# Side-chain preferences of a minibinder against an Oligoflexus YciI family protein

The target is a YciI family protein from Oligoflexus.

Target sequence: MKLYIYDLALRPDYHDVSTWDDKVQEVFAQHGEFLNRAVQHGRVMFVGRTDTQPQDNYGLVVFEADNQADAEEFMNQDPAIARGVMMGRAFPFKILRVTDQARKWQAW

Starting minibinder: SEEEKLKEQSEKLADLLIKRLRKAKKKAESGEMTQEELEEKVRKAYIAYFEVAPSNEESFEKLEKAGEEVLQ

In silico complex, binder last:
């Protein structure tokens, strides 16, 4: 088991949130639930995103995987990627530093 | 300004989600949806908001209040 990261960005068709229909909203809820479950099960170590305009944002998911193929398989299970509202790429990852102070900034 | 643009995005998403929660409440009142299903839709609205919306405490408080109201 090794560490990987995948990034996330909204595909251009979804940059304007005012145009989202119920189906798009549901995909984002499923995406959040996928990540919540993965954190709860210990597969995902960290989830975050930049906090600016949606079209400029990117998300980061740090998780465990056996190898690159397993990492890409896990990333492609993310409903946002699987259903084509976000795009991402998976890379080997190394945590260099972490502090317990980060927890007080957890939004949810 | 950039701050006004961010606030506008959060407000637009919150308003959209609130509108959909009120529709779900009407379905629950007519028996088309169970209370458990309505609770799930409220939770999913909060999740969708946090995944995308720029931080804006006022907009989230409005969404949260709407969620509490529909579950009463």

All structures and binding effects described here are computed estimates that only experiment could confirm.

## The hydrophobic center and the first helix

Round 1 introduces A45I/V52M, and the variant is predicted to bind better than the starting design. In the binder's second helix, V52 rests against target W20, F28 and P54. M52 trades the proline contact for L10 and M86, suggesting that a long, flexible side chain fills this hydrophobic patch more fully. I45 finds no lasting partner, although its contribution cannot be separated. The variant becomes the template, the best design so far, on which further mutations are made.

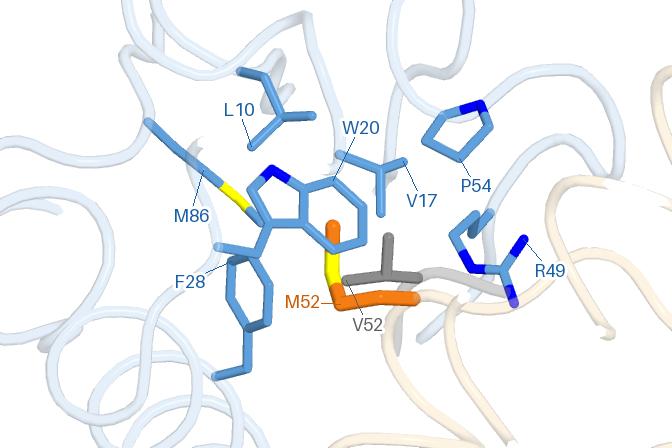
V52M beside target L10, W20, F28 and M86, with the old side chain gray, the new one orange and target residues blue. Dashes in these pictures mark polar contacts in a single prediction; the text counts only contacts that most of the models share.

In round 2, L6E seems not to matter for predicted binding. Glutamate, in the first helix, lies against target T52 and Q53 just as leucine does, so this polar edge apparently does not require a hydrophobic partner. The template is unchanged.

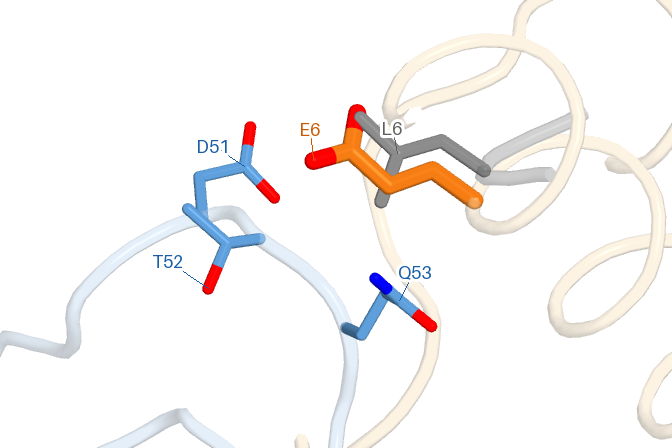
L6E beside target T52 and Q53.

Round 3 tests L17E/F50H, which is probably a far stronger binder than the template. E17 adds a hydrogen bond to leucine's contact with target Q25. H50 preserves phenylalanine's backbone bond to target R49 and its contact with W108, while also hydrogen-bonding to that tryptophan. Either new bond could contribute, and both mutations are carried forward.

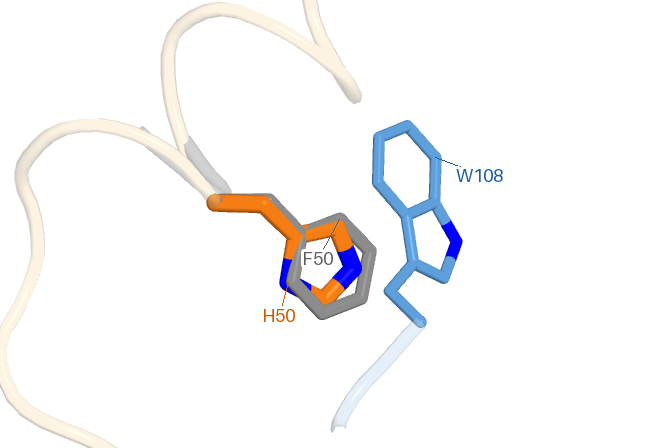
F50H beside target W108.

Predicted affinity after L13I, in round 4, stands above that of the template. Both side chains touch target V17 and W20 from the first helix, so the contacts do not explain the gain; the branched shape of isoleucine may simply fit better. I13 is retained.

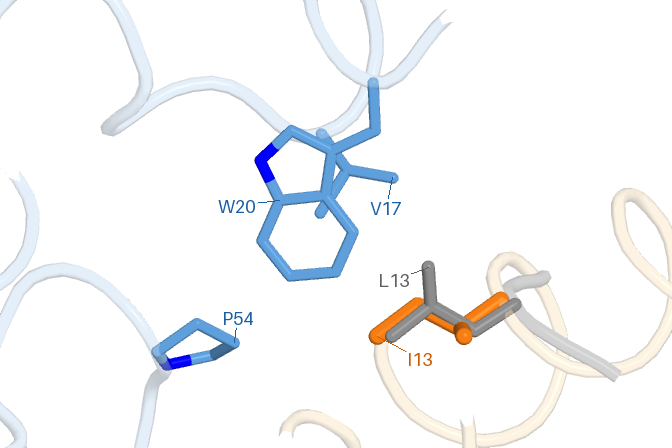
L13I beside target V17 and W20.

## The second helix, the adjoining loop and their neighbors

Round 5, R20K/I47V/A53K, is predicted to be strongly affinity-lowering. In the template, R20 forms a salt bridge with target D22, I47 lies across A29, G32 and W108, and A53 bonds through its backbone to R49. The variant cannot be placed reliably on the target, so its contacts are unknown and no single mutation can be blamed. It is discarded.

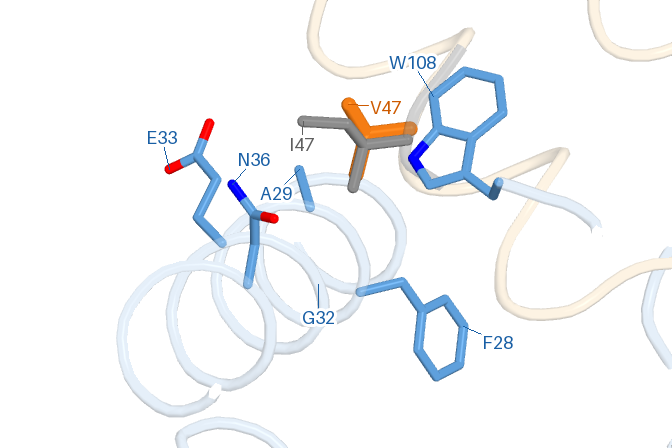
I47V near target A29, G32 and W108.

The Q9E/H50E/S55P variant of round 6 is expected to bind far worse. E9 loses glutamine's hydrogen bond to target Q53, and E50 still touches W108 but loses the backbone bond to R49. In the binder's loop, S55 bonds to target D51 through both backbone and side chain, whereas proline has neither an amide hydrogen nor a hydroxyl to offer. These combined losses plausibly account for the result, and the template stays.

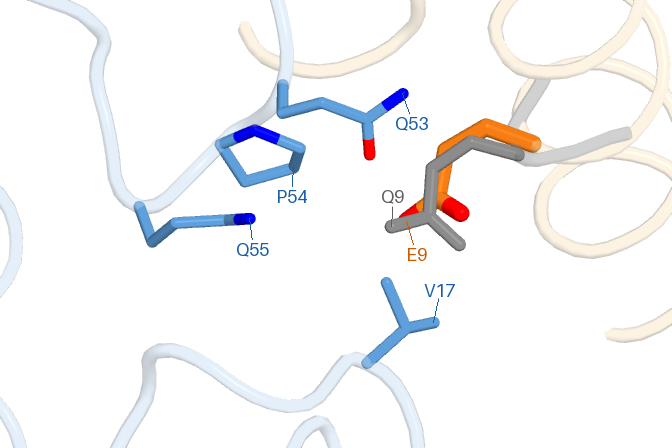
Q9E beside target Q53 and P54.

In round 7, K5E/Y46F/A53P seems to hurt modelled binding severely. Position 5 only grazes target Q53 in either form, while F46 gives up tyrosine's contact with W108. P53 meets target N57 but lacks alanine's backbone bond to R49, and binder E51 loses its own bond to that arginine. Proline may distort the junction of helix and loop, although it is not tested alone. None of the mutations is kept.

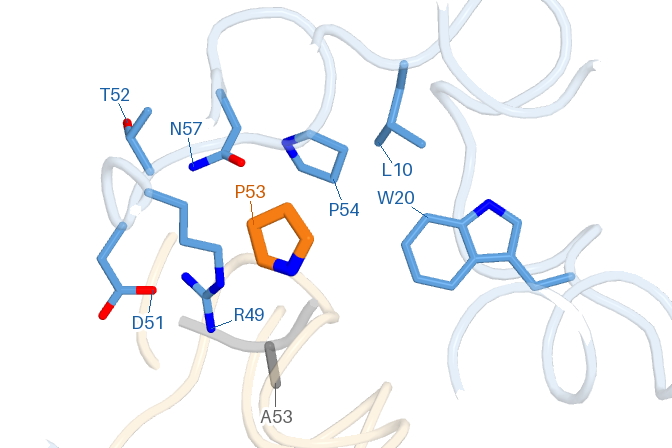
A53P near target R49 and N57.

Against the template, the L6A/E51N variant of round 8 is probably the weaker binder. A6 no longer reaches target T52 and scarcely meets Q53. N51 maintains the backbone bond to target R49 but loses glutamate's contact with H31 and G32. Both shorter side chains appear to cover less surface, and neither is adopted.

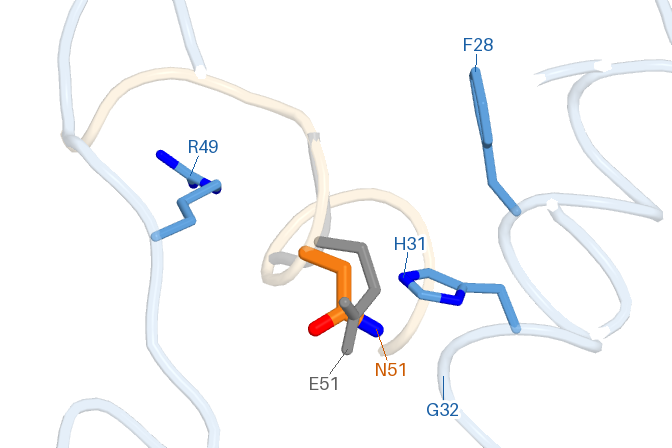
E51N beside target H31, G32 and R49.

## The surface around target W20 and Q25

Predicted affinity after Q9F/R20K/E40I, in round 9, falls far below that of the template. F9 gains contact with target V17 but cannot hydrogen-bond to Q53. K20 keeps the salt bridge to target D22 and bonds to Q25 instead of the W20 backbone, while I40 removes a negative charge near E33. Binder I13 meanwhile loses both V17 and W20, perhaps displaced by the bulky phenylalanine. The template stands.

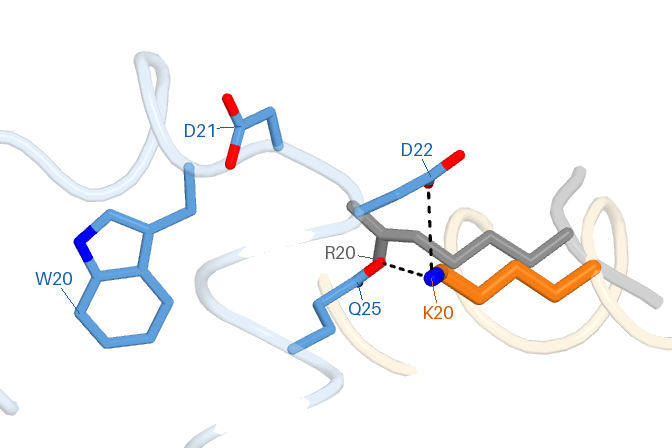
R20K beside target W20, D22 and Q25.

Round 10, E17L/R20S/E51V, is predicted to be affinity-enhancing. L17 touches target Q25 without glutamate's hydrogen bond, and S20 replaces arginine's salt bridge with hydrogen bonds to D22 and Q25. V51 keeps the backbone bond to target R49 and moves its side-chain contact from H31 and G32 to W108, a suitable neighbor for a nonpolar group. Credit cannot be divided, but neither the E17 bond nor the R20 salt bridge appears essential. This variant becomes the template.

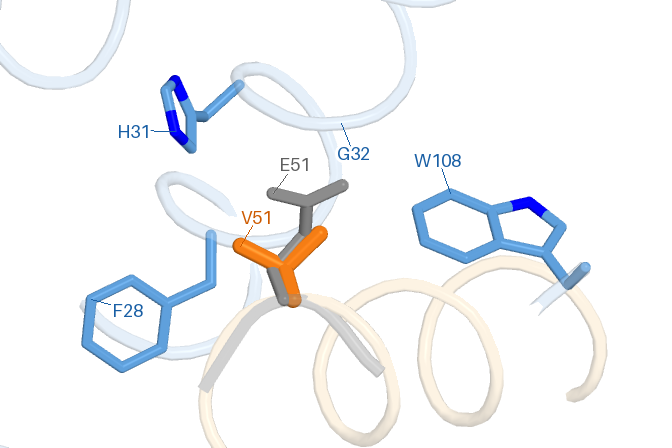
E51V beside target F28, H31, G32 and W108.

The I13V/K44G variant of round 11 is computed to bind worse. V13 still meets target V17 and W20, though with a smaller side chain. In the second helix, G44 forfeits lysine's salt bridge to target E26 and most of its contact with A29; glycine may also loosen the helix. Both mutations are dropped.

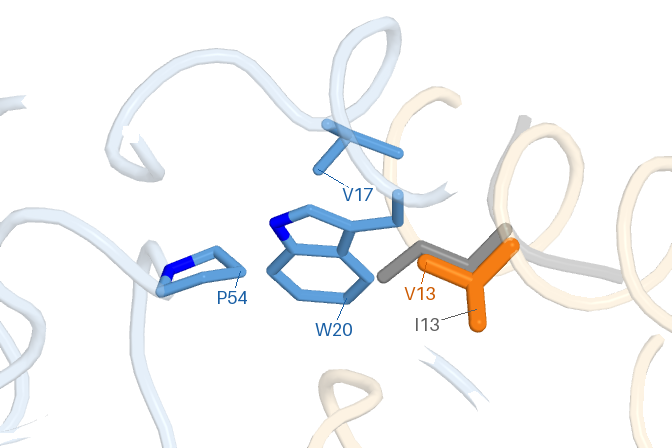
I13V beside target V17 and W20.

## The rim of the interface and the loop

In round 12, E2Y/Y49F appears to leave predicted binding about the same. Position 2, at the start of the first helix, only brushes target T52 before and after. Y49 has no persistent partner, and F49 only skims target R49. Both sites seem peripheral here, and the template is retained.

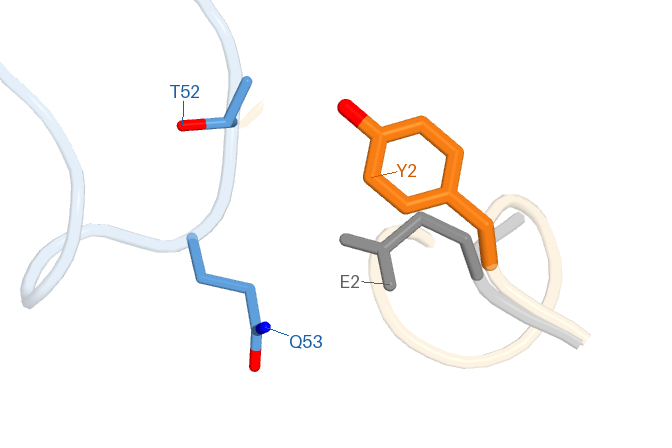
E2Y near target T52 and Q53.

Compared with the template, round 13's K44N/P54N is probably a much weaker binder. N44 still touches target A29, but is uncharged and loses the salt bridge to E26; binder R43 also loses its pairing with E33. Binder P54 rests on target P54, whereas N54 shifts to T52. Lost charge pairing and a more flexible loop could both contribute, and the variant is set aside.

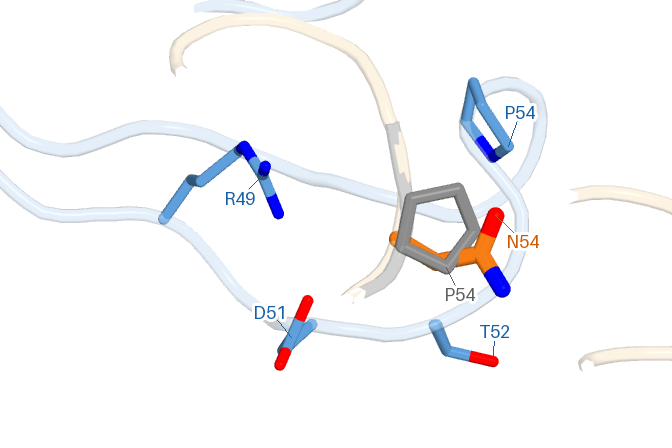
Binder P54N near target T52 and P54.

Round 14, V51W/M52I/P54T, is expected to be affinity-lowering. W51 extends beyond target W108 to H31, G32, L35, N36 and V47. However, I52 fails to reach target M86, and T54 exchanges the proline contact for a hydrogen bond to the T52 backbone. The broader footprint of tryptophan does not yield a net gain in this combination, so the template remains.

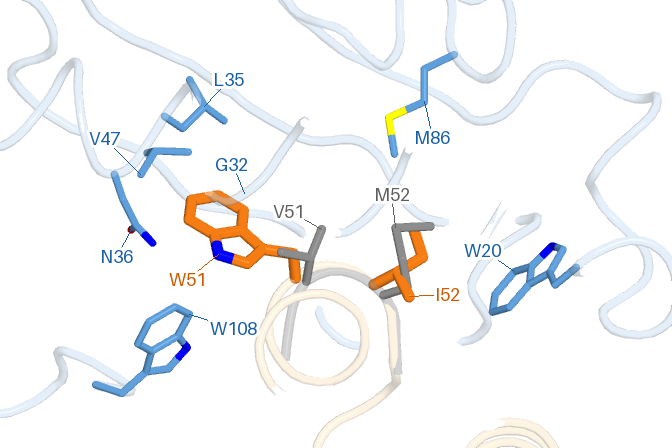
V51W and M52I among target W20, G32, L35, N36, V47, M86 and W108.

The L6V/M33I/I45Q variant of round 15 is predicted to bind better. V6 holds target T52 but releases Q53, and binder E2 now hydrogen-bonds to both. Position 33, in a loop, has no steady contact in either form. Q45 bonds to target Q25 where isoleucine has no partner, a plausible though unisolated source of the gain. All three are carried forward.

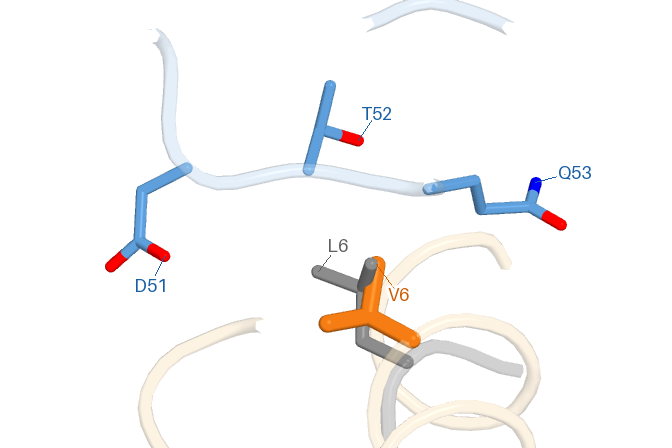
L6V beside target T52 and Q53.

In round 16, K5L/K44E/S55T seems to hurt predicted binding badly. L5 largely withdraws from target Q53, while T55 preserves serine's bonds to D51. E44 loses the contacts with target E26 and A29 and brings a negative charge near E33. Charge reversal beside this acidic surface is the likeliest cause, and the template is unchanged.

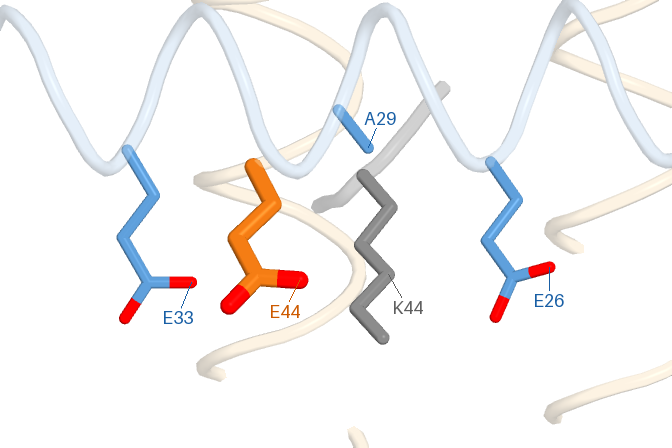
K44E near target E26, A29 and E33.

## What the target asks of a binder

The best design is that of round 15, with a confidently modelled interface and far better predicted binding than the starting design.

Final sequence: SEEEKVKEQSEKIADLLIKSLRKAKKKAESGEITQEELEEKVRKQYIAYHVMAPSNEESFEKLEKAGEEVLQ

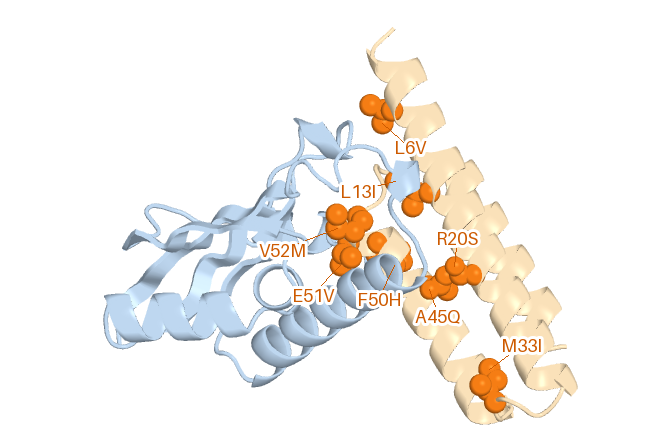
The final complex, with the target pale blue, the binder pale orange and side chains that differ from the start as orange spheres.

The predictions favor a hydrophobic center, with binder M52 reaching target L10, W20, F28 and M86, and I13 against V17 and W20. Binder I47, H50 and V51 flank target W108. Around them, the favored design offers polar partners: S20 for target D22 and Q25, Q45 for Q25, and a positive K44 for E26. Backbone bonds from binder positions 50, 51 and 53 to target R49, together with S55 bonding to D51, appear to anchor the helix end and loop. Only the preference for isoleucine over leucine at 13 rests on an isolated improvement; the others are inferred from combined mutations and modelled contacts.

Binder positions 2 and 49 seem tolerant, and position 6 accepts leucine, glutamate or valine. The predictions argue against replacing binder K44 or P54, placing proline at 53 or 55, or adding bulk at 9 or 51 when hydrophobic contacts elsewhere are lost with it.